# Mutations in an antibody Fv designed against a Shimazuella Hsp20 family protein

Target, an Hsp20 family protein from Shimazuella: MKKHNFSQVHELAKAFLGEDFFNEMGQISSSPPSEPIADVYHSRNEVIVVINLPGMENIHTVDFQVEDTDLKIKGSFESPYEAYESSLMERKRGVFERTIPLRDKVFQKYSSARYKKGVLELRYRKQPG

Starting Fv, numbered sequentially along its heavy (H:) and light (L:) chains: VH: QVQLVQSGAEVKKPGSSVKVSCKASGGNSNINNISWVRQAPGQGLEWMGSINLLVEKTNYAQKFQGRVTITADESTSTAYMELSSLRSEDTAVYYCARRGFLDSMHWGQGTLVTVSS VL: DIQMTQSPSSVSASVGDRVTITCRASQGVGSKLNWYQQKPGKAPKLLIYAASKLQSGVPSRFSGSGSGTDFTLTISSLQPEDFATYYCQQRLKGYTFGQGTKVEIK

Structure prediction before any mutation:
Amino acid sequence: MKKHNFSQVHELAKAFLGEDFFNEMGQISSSPPSEPIADVYHSRNEVIVVINLPGMENIHTVDFQVEDTDLKIKGSFESPYEAYESSLMERKRGVFERTIPLRDKVFQKYSSARYKKGVLELRYRKQPG
Amino acid sequence: QVQLVQSGAEVKKPGSSVKVSCKASGGNSNINNISWVRQAPGQGLEWMGSINLLVEKTNYAQKFQGRVTITADESTSTAYMELSSLRSEDTAVYYCARRGFLDSMHWGQGTLVTVSS
Amino acid sequence: DIQMTQSPSSVSASVGDRVTITCRASQGVGSKLNWYQQKPGKAPKLLIYAASKLQSGVPSRFSGSGSGTDFTLTISSLQPEDFATYYCQQRLKGYTFGQGTKVEIK
């Protein structure tokens, strides 16, 4: 939903449909999920974070660290194709920074971290309590 | 703030080996990716090789292939560089460096290795 | 391995001068090229990454340009603290350095 392209249309929509409708439309047409996308899995003793980072030749530059119960990850999607003319550009590019909630308290030092087939897998042990 | 702390200076005889350690401590002490760079007196910087634990790969400069071994111990946050068959031309300051966000590098303090008879 | 060739080997210049250092790669490296400054007895300091992007905390008198095989570091108005040796480094395949350019204040 492309609100705000026309301020007069915006004010008429607000007056006619109400502010709740306008806010709901904004949420329906809101931005895609934060990048990079990830899943978080739980076992008795571990939290496993699975992060999609396809084609990362610079995976060593990705920074990840646990703060409290959140995993903070930042890095940059790079494209080797910048010298070519493009006619469609849908892939993510540029700097990313995301906070991934873990739900549980974990030790800051991961028990394993591996990047394979475009996926970064992080395993953290849960803290007692 | 992360710090890379290297082992102390060494004096070695030709034909022997040296193993330099590099320990990450403080802040984010991940050693996922460590590079080794040396600098002979009055000379430029020379990349020797790198280890990337995330992809379990080690990459060596062609000049050092066969003489250098780079390893890491994640449990102690320590990387190692071992150079064998030492010659006087191997006298240099050896640096470890960690690459990070936006290809930044954090350098260790350097380790002087002197090769003399 | 990708060879990196810098020129000049050294330059003697006065405060306020414009200093230009070039770096040539033996094969194309795109924009995967860094510039470092090193002062005697110190570890190198990153100035420019991705050929032209200024590292945080680096003065704006430093700039980088180029892509592919030919790259340039420019110091627009040389300051006394810029007396150092400068290195380019490619990061496409391995991390080879140029041989260095020593900048001396006249």

All structures and outcomes described here were computed, not measured.

## H:Asn28Leu

In CDR-H1, H:Asn28 hydrogen-bonded to the target's Asp63 and lay against Gln65. The predicted interaction suffered greatly with leucine there. No reliable pose emerged, leaving the cause uncertain, although a nonpolar side chain may have suited these polar neighbours poorly.

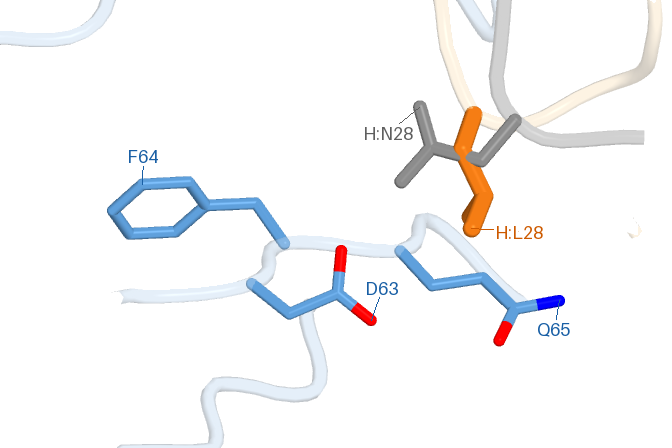
H:Asn28Leu near Asp63, Phe64 and Gln65, with the old side chain gray, the new one orange and target residues blue. Here and below, any dashes link polar atoms that lie close in one sampled model; the text counts only contacts that most of the models share.

## H:Leu102Gly

H:Leu102, in CDR-H3, only grazed Thr61, Ser76 and Val95 of the target. Under this mutation, predicted affinity went down. The pose shifted, the glycine backbone bonded to Asp63, and CDR-H1 contacts were rearranged. Leucine may have helped hold the loop in shape.

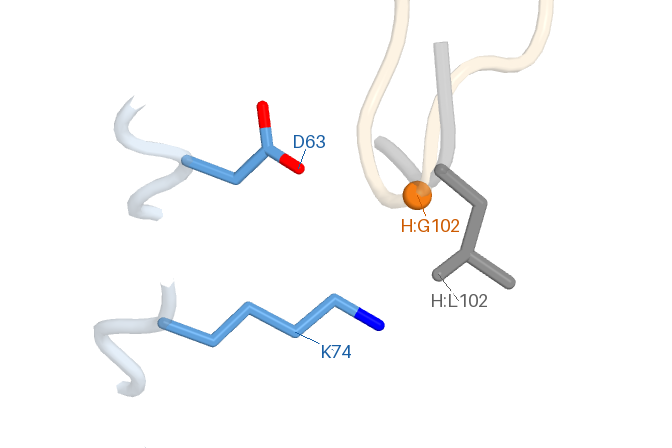
H:Leu102Gly near Asp63 and Lys74, with the old binder superposed on the new pose.

## H:Leu53Asp and H:Phe101Gln

H:Leu53, in CDR-H2, brushed Ala113 and Arg114. H:Phe101, in CDR-H3, shared a backbone hydrogen bond with Thr61 and rested on Lys74, Gly75 and Val95. Together, the mutations produced much weaker predicted binding, with no dependable pose. Both replaced hydrophobic groups with polar ones, and their effects could not be separated.

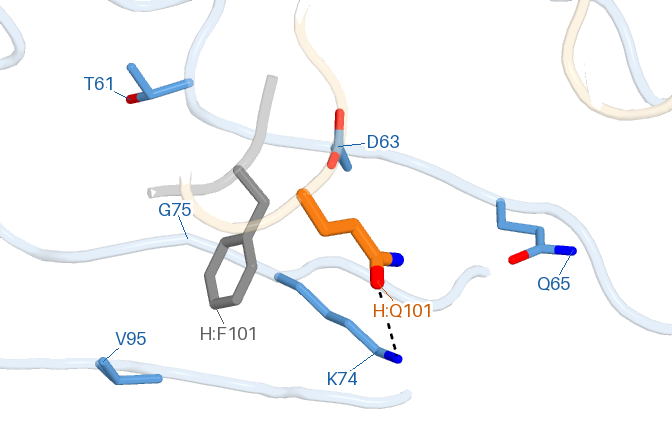
H:Phe101Gln with Thr61, Asp63, Lys74, Gly75 and Val95.

## H:Asn30Thr and H:Leu53Met

H:Asn30, in CDR-H1, bonded to the Phe64 backbone and leaned on Tyr110, while H:Leu53 lay at the edge of the interface. The double variant's modelled interaction suffered. Threonine kept the Tyr110 contact without the hydrogen bond, and methionine found no stable partner. Either could have been responsible.

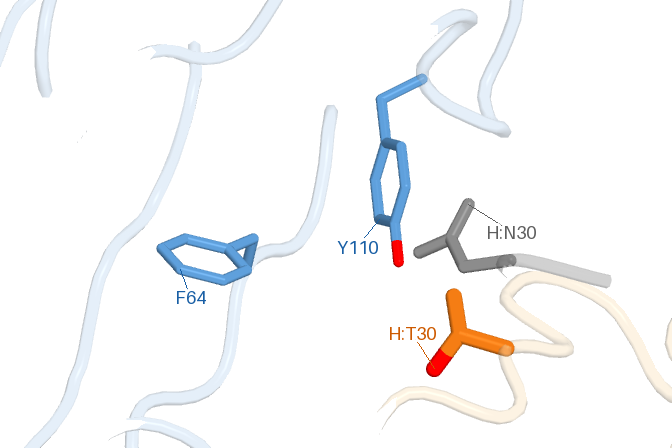
H:Asn30Thr beside Phe64 and Tyr110.

## H:Glu56Tyr and H:Leu102Thr

H:Glu56, in CDR-H2, lay against Arg114 in a salt bridge, whereas H:Leu102 made only glancing contacts. Under this pair, computed affinity fell. Tyrosine still touched Arg114 and hydrogen-bonded to it, and threonine just reached Lys74. The loss echoed the earlier replacement of H:Leu102, but neither mutation was isolated.

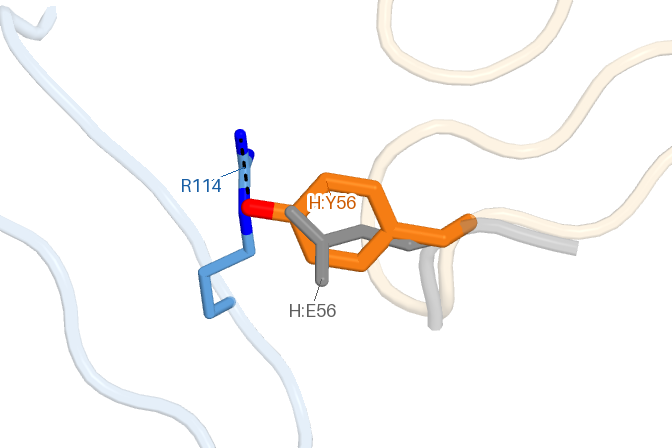
H:Glu56Tyr beside Arg114.

## H:Glu56Arg

This step reversed the charge of H:Glu56, the salt-bridge partner of Arg114. Predicted binding was essentially unaltered. The new arginine sat against Arg114 despite their like charges, suggesting that the bridge had contributed little.

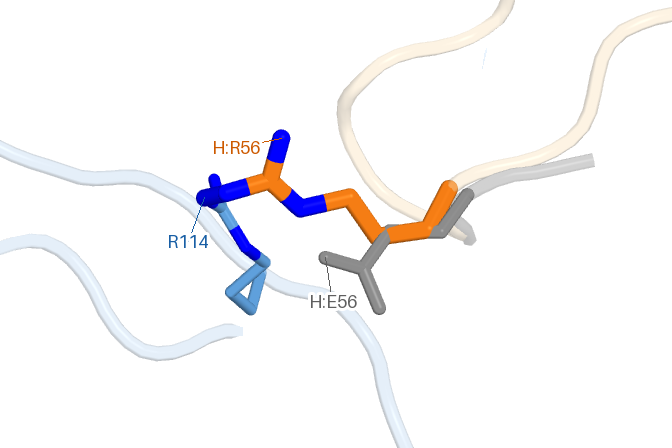
H:Glu56Arg beside Arg114.

## H:Gly100Glu and H:Phe101Asn

In CDR-H3, H:Gly100 skimmed His60 and Thr61, and H:Phe101 covered Lys74, Gly75 and Val95. The predicted interaction suffered severely on replacing both, and no pose could be trusted. Loss of the aromatic ring, crowding at the glycine position, or both could have explained this.

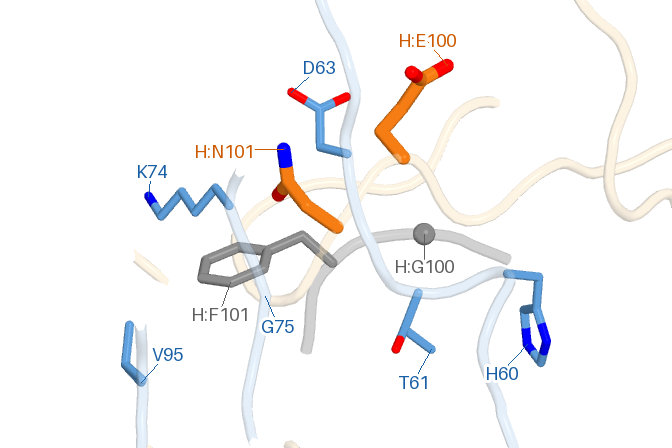
H:Gly100Glu and H:Phe101Asn with His60, Thr61, Lys74, Gly75 and Val95.

## H:Leu53Phe

H:Leu53, in slight contact with Ala113 and Arg114, was now changed alone. Under phenylalanine, expected affinity declined. The ring made no lasting target contact, and neighbouring H:Leu54 lost its backbone hydrogen bond to Tyr115. Leucine may therefore have served to position CDR-H2.

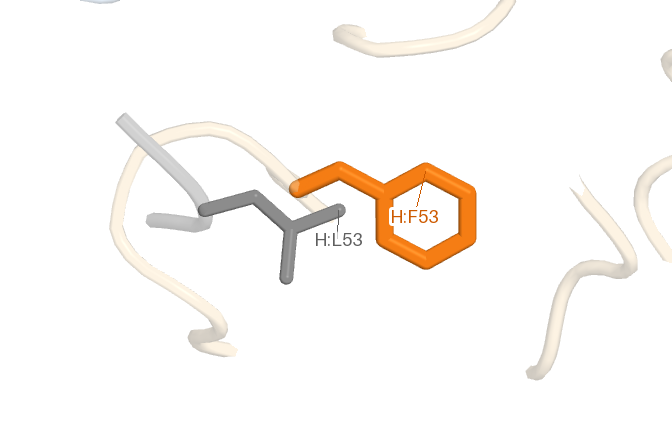
H:Leu53Phe, with no target residue close enough to be drawn.

## H:Asn32Arg and H:Asn52Ile

H:Asn32, in CDR-H1, hydrogen-bonded to Tyr110, and H:Asn52, in CDR-H2, scarcely met Ile59 and His60. The pair produced tighter predicted binding and became the baseline. Arginine bonded to the Phe64 backbone and lay along Phe64 and Tyr110, while isoleucine settled against His60. Both plausibly buried more surface.

H:Asn30 switched its hydrogen bond to the Tyr110 backbone, and the H:Phe101 backbone gained one to Asp63. The bond from H:Asn28 to Asp63 disappeared, so its loss alone was unlikely to explain the first step.

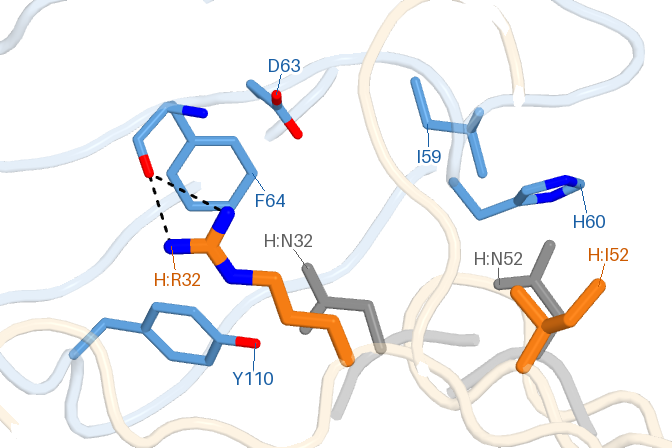
H:Asn32Arg and H:Asn52Ile with Ile59, His60, Phe64 and Tyr110.

## H:Gly100Val

In the new baseline, H:Gly100 lightly touched His60, Thr61 and Asp63. The valine variant's modelled interaction suffered. Valine held no consistent contact, and H:Phe101 lost its bond to Asp63. The loop may have needed a conformation more accessible to glycine.

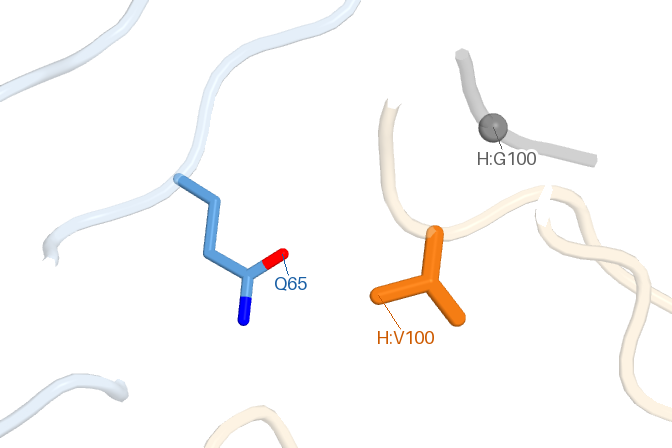
H:Gly100Val near Gln65, with the old binder superposed on the new pose.

## H:Asn30Ile

H:Asn30 now rested on Lys109 and Tyr110 and bonded to the latter's backbone. Under isoleucine, predicted affinity dropped sharply. The packing survived without the hydrogen bond, and H:Arg32 left Tyr110 and paired with Asp63. As with threonine earlier, a β-branched residue seemed a poor substitute for an amide that could reach the target backbone.

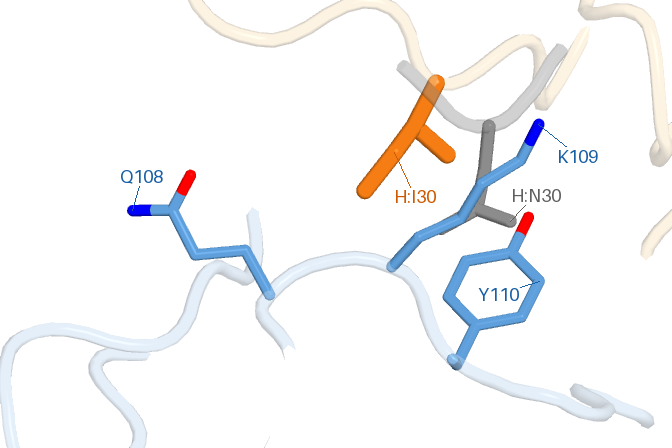
H:Asn30Ile beside Gln108, Lys109 and Tyr110.

## L:Arg91Asn

L:Arg91, in CDR-L3, formed a salt bridge with Glu78. Substituting asparagine left computed binding about the same. The shorter side chain had no persistent target contact, so this bridge also appeared dispensable.

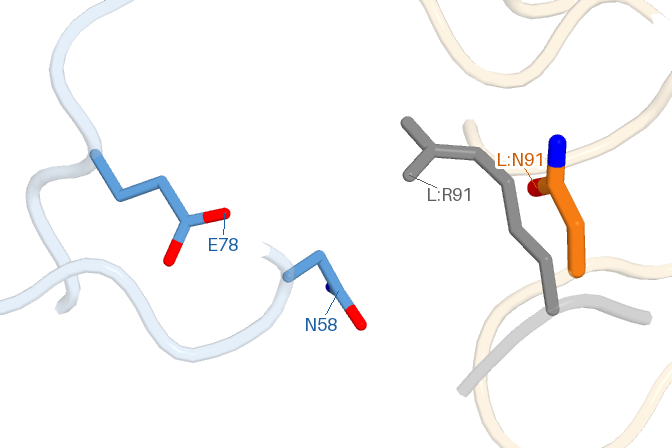
L:Arg91Asn near Asn58 and Glu78.

## H:Asn33Tyr

H:Asn33, in CDR-H1, sat against His60. The predicted interaction suffered heavily with tyrosine in its place. The ring still met His60, but H:Phe101 lost its bond to Asp63, perhaps because the added bulk disturbed CDR-H3.

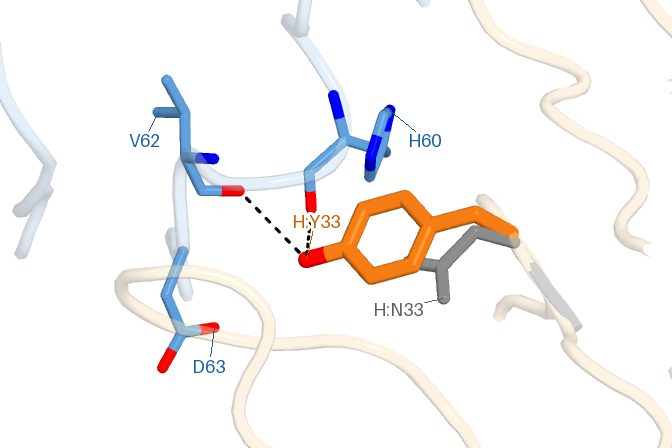
H:Asn33Tyr with His60, Val62 and Asp63, the old binder superposed on the new pose.

## H:Asp103Thr

H:Asp103, in CDR-H3, hydrogen-bonded to His60 and lay against Thr61. Under threonine, modelled affinity went down. The new residue's backbone bonded to Asp63, while H:Phe101 lost its hold on Asp63, Gly75 and Val95. The carboxylate had probably helped anchor the loop at His60.

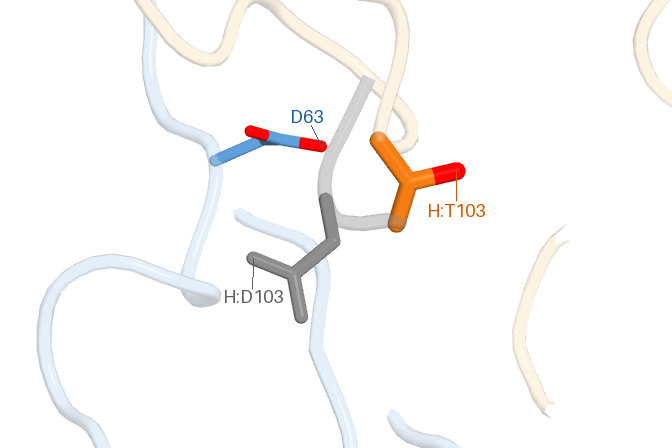
H:Asp103Thr near Asp63, with the old binder superposed on the new pose.

## H:Arg32Asn

H:Arg32, which spanned Phe64 and Tyr110 and bonded to the Phe64 backbone, was reverted with H:Ile52 retained. The result was weaker predicted binding. Asparagine hardly reached either aromatic residue, and H:Asn30 lost its bond to Tyr110. Arginine thus contributed in this background, probably through its reach, while the separate effect of H:Ile52 remained unknown.

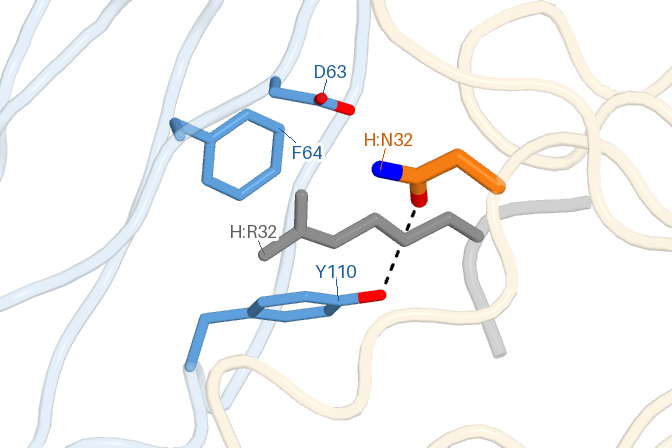
H:Arg32Asn with Asp63, Phe64 and Tyr110.

## L:Tyr95Ile

L:Tyr95, in CDR-L3, hydrogen-bonded to His60. The predicted interaction benefited from isoleucine, and this variant became the baseline. Isoleucine made no sustained contact with the target, so the contacts did not explain the gain.

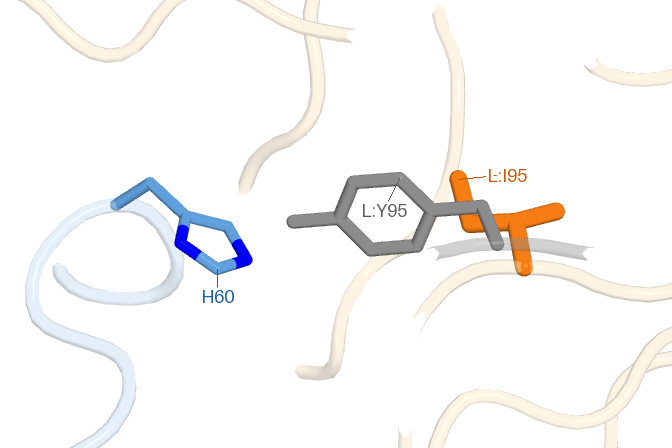
L:Tyr95Ile near His60.

## H:Asn33Asp and H:Asp103Asn

H:Asn33 rested on His60, while H:Asp103 bonded to His60 and touched Thr61. Under this exchange of amide and acid, expected affinity fell steeply. H:Asp33 stayed against His60, but H:Asn103 only brushed Thr61, and H:Phe101 again lost its bond to Asp63. The position of the charge may have mattered, although neither mutation was tried alone.

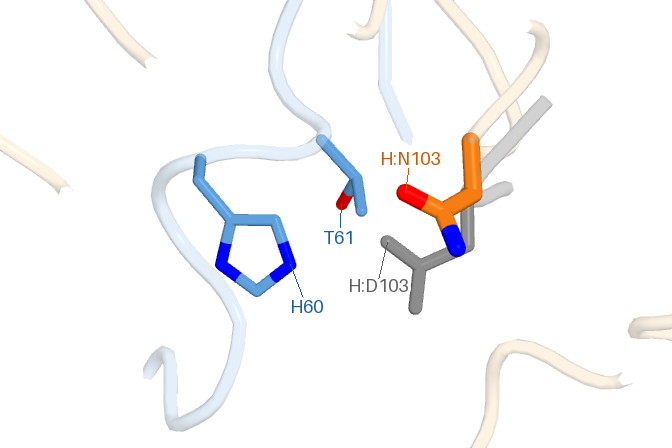
H:Asp103Asn beside His60 and Thr61.

## The resulting design and the target's preferences

The best design carried H:Asn32Arg, H:Asn52Ile and L:Tyr95Ile. Its predicted binding was far stronger than that of the starting Fv, and its interface was modelled with moderate confidence.

Final sequence: VH: QVQLVQSGAEVKKPGSSVKVSCKASGGNSNIRNISWVRQAPGQGLEWMGSIILLVEKTNYAQKFQGRVTITADESTSTAYMELSSLRSEDTAVYYCARRGFLDSMHWGQGTLVTVSS VL: DIQMTQSPSSVSASVGDRVTITCRASQGVGSKLNWYQQKPGKAPKLLIYAASKLQSGVPSRFSGSGSGTDFTLTISSLQPEDFATYYCQQRLKGITFGQGTKVEIK

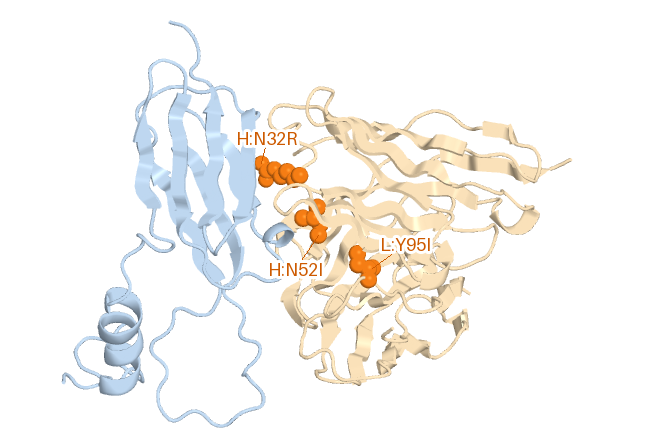
The final complex, with the target pale blue, the binder pale orange and side chains that differ from the start as orange spheres.

The predictions favored an interface carried by the heavy chain. At the target's Phe64 and Tyr110, they preferred side chains that both packed and bonded to the backbone, namely long H:Arg32 and the amide of H:Asn30. Around His60, the best design placed compact H:Asn33, hydrophobic H:Ile52 and acidic H:Asp103, while isoleucine was preferred to tyrosine at L:95. Aromatic H:Phe101 covered Lys74, Gly75 and Val95, though it was only ever changed alongside another residue. H:Leu54 and H:Val55, never varied, supplied nonpolar contacts around Ile59, Ala113, Tyr115 and Leu120.

The salt bridges from H:Glu56 to Arg114 and from L:Arg91 to Glu78 appeared individually optional. The predictions disfavored leucine at H:28, isoleucine at H:30, added bulk at H:33 or H:100, and removal of the acid at H:103. They also disfavored every tested replacement of H:Leu53 and H:Leu102, which hardly touched the target but may have shaped the loops that did.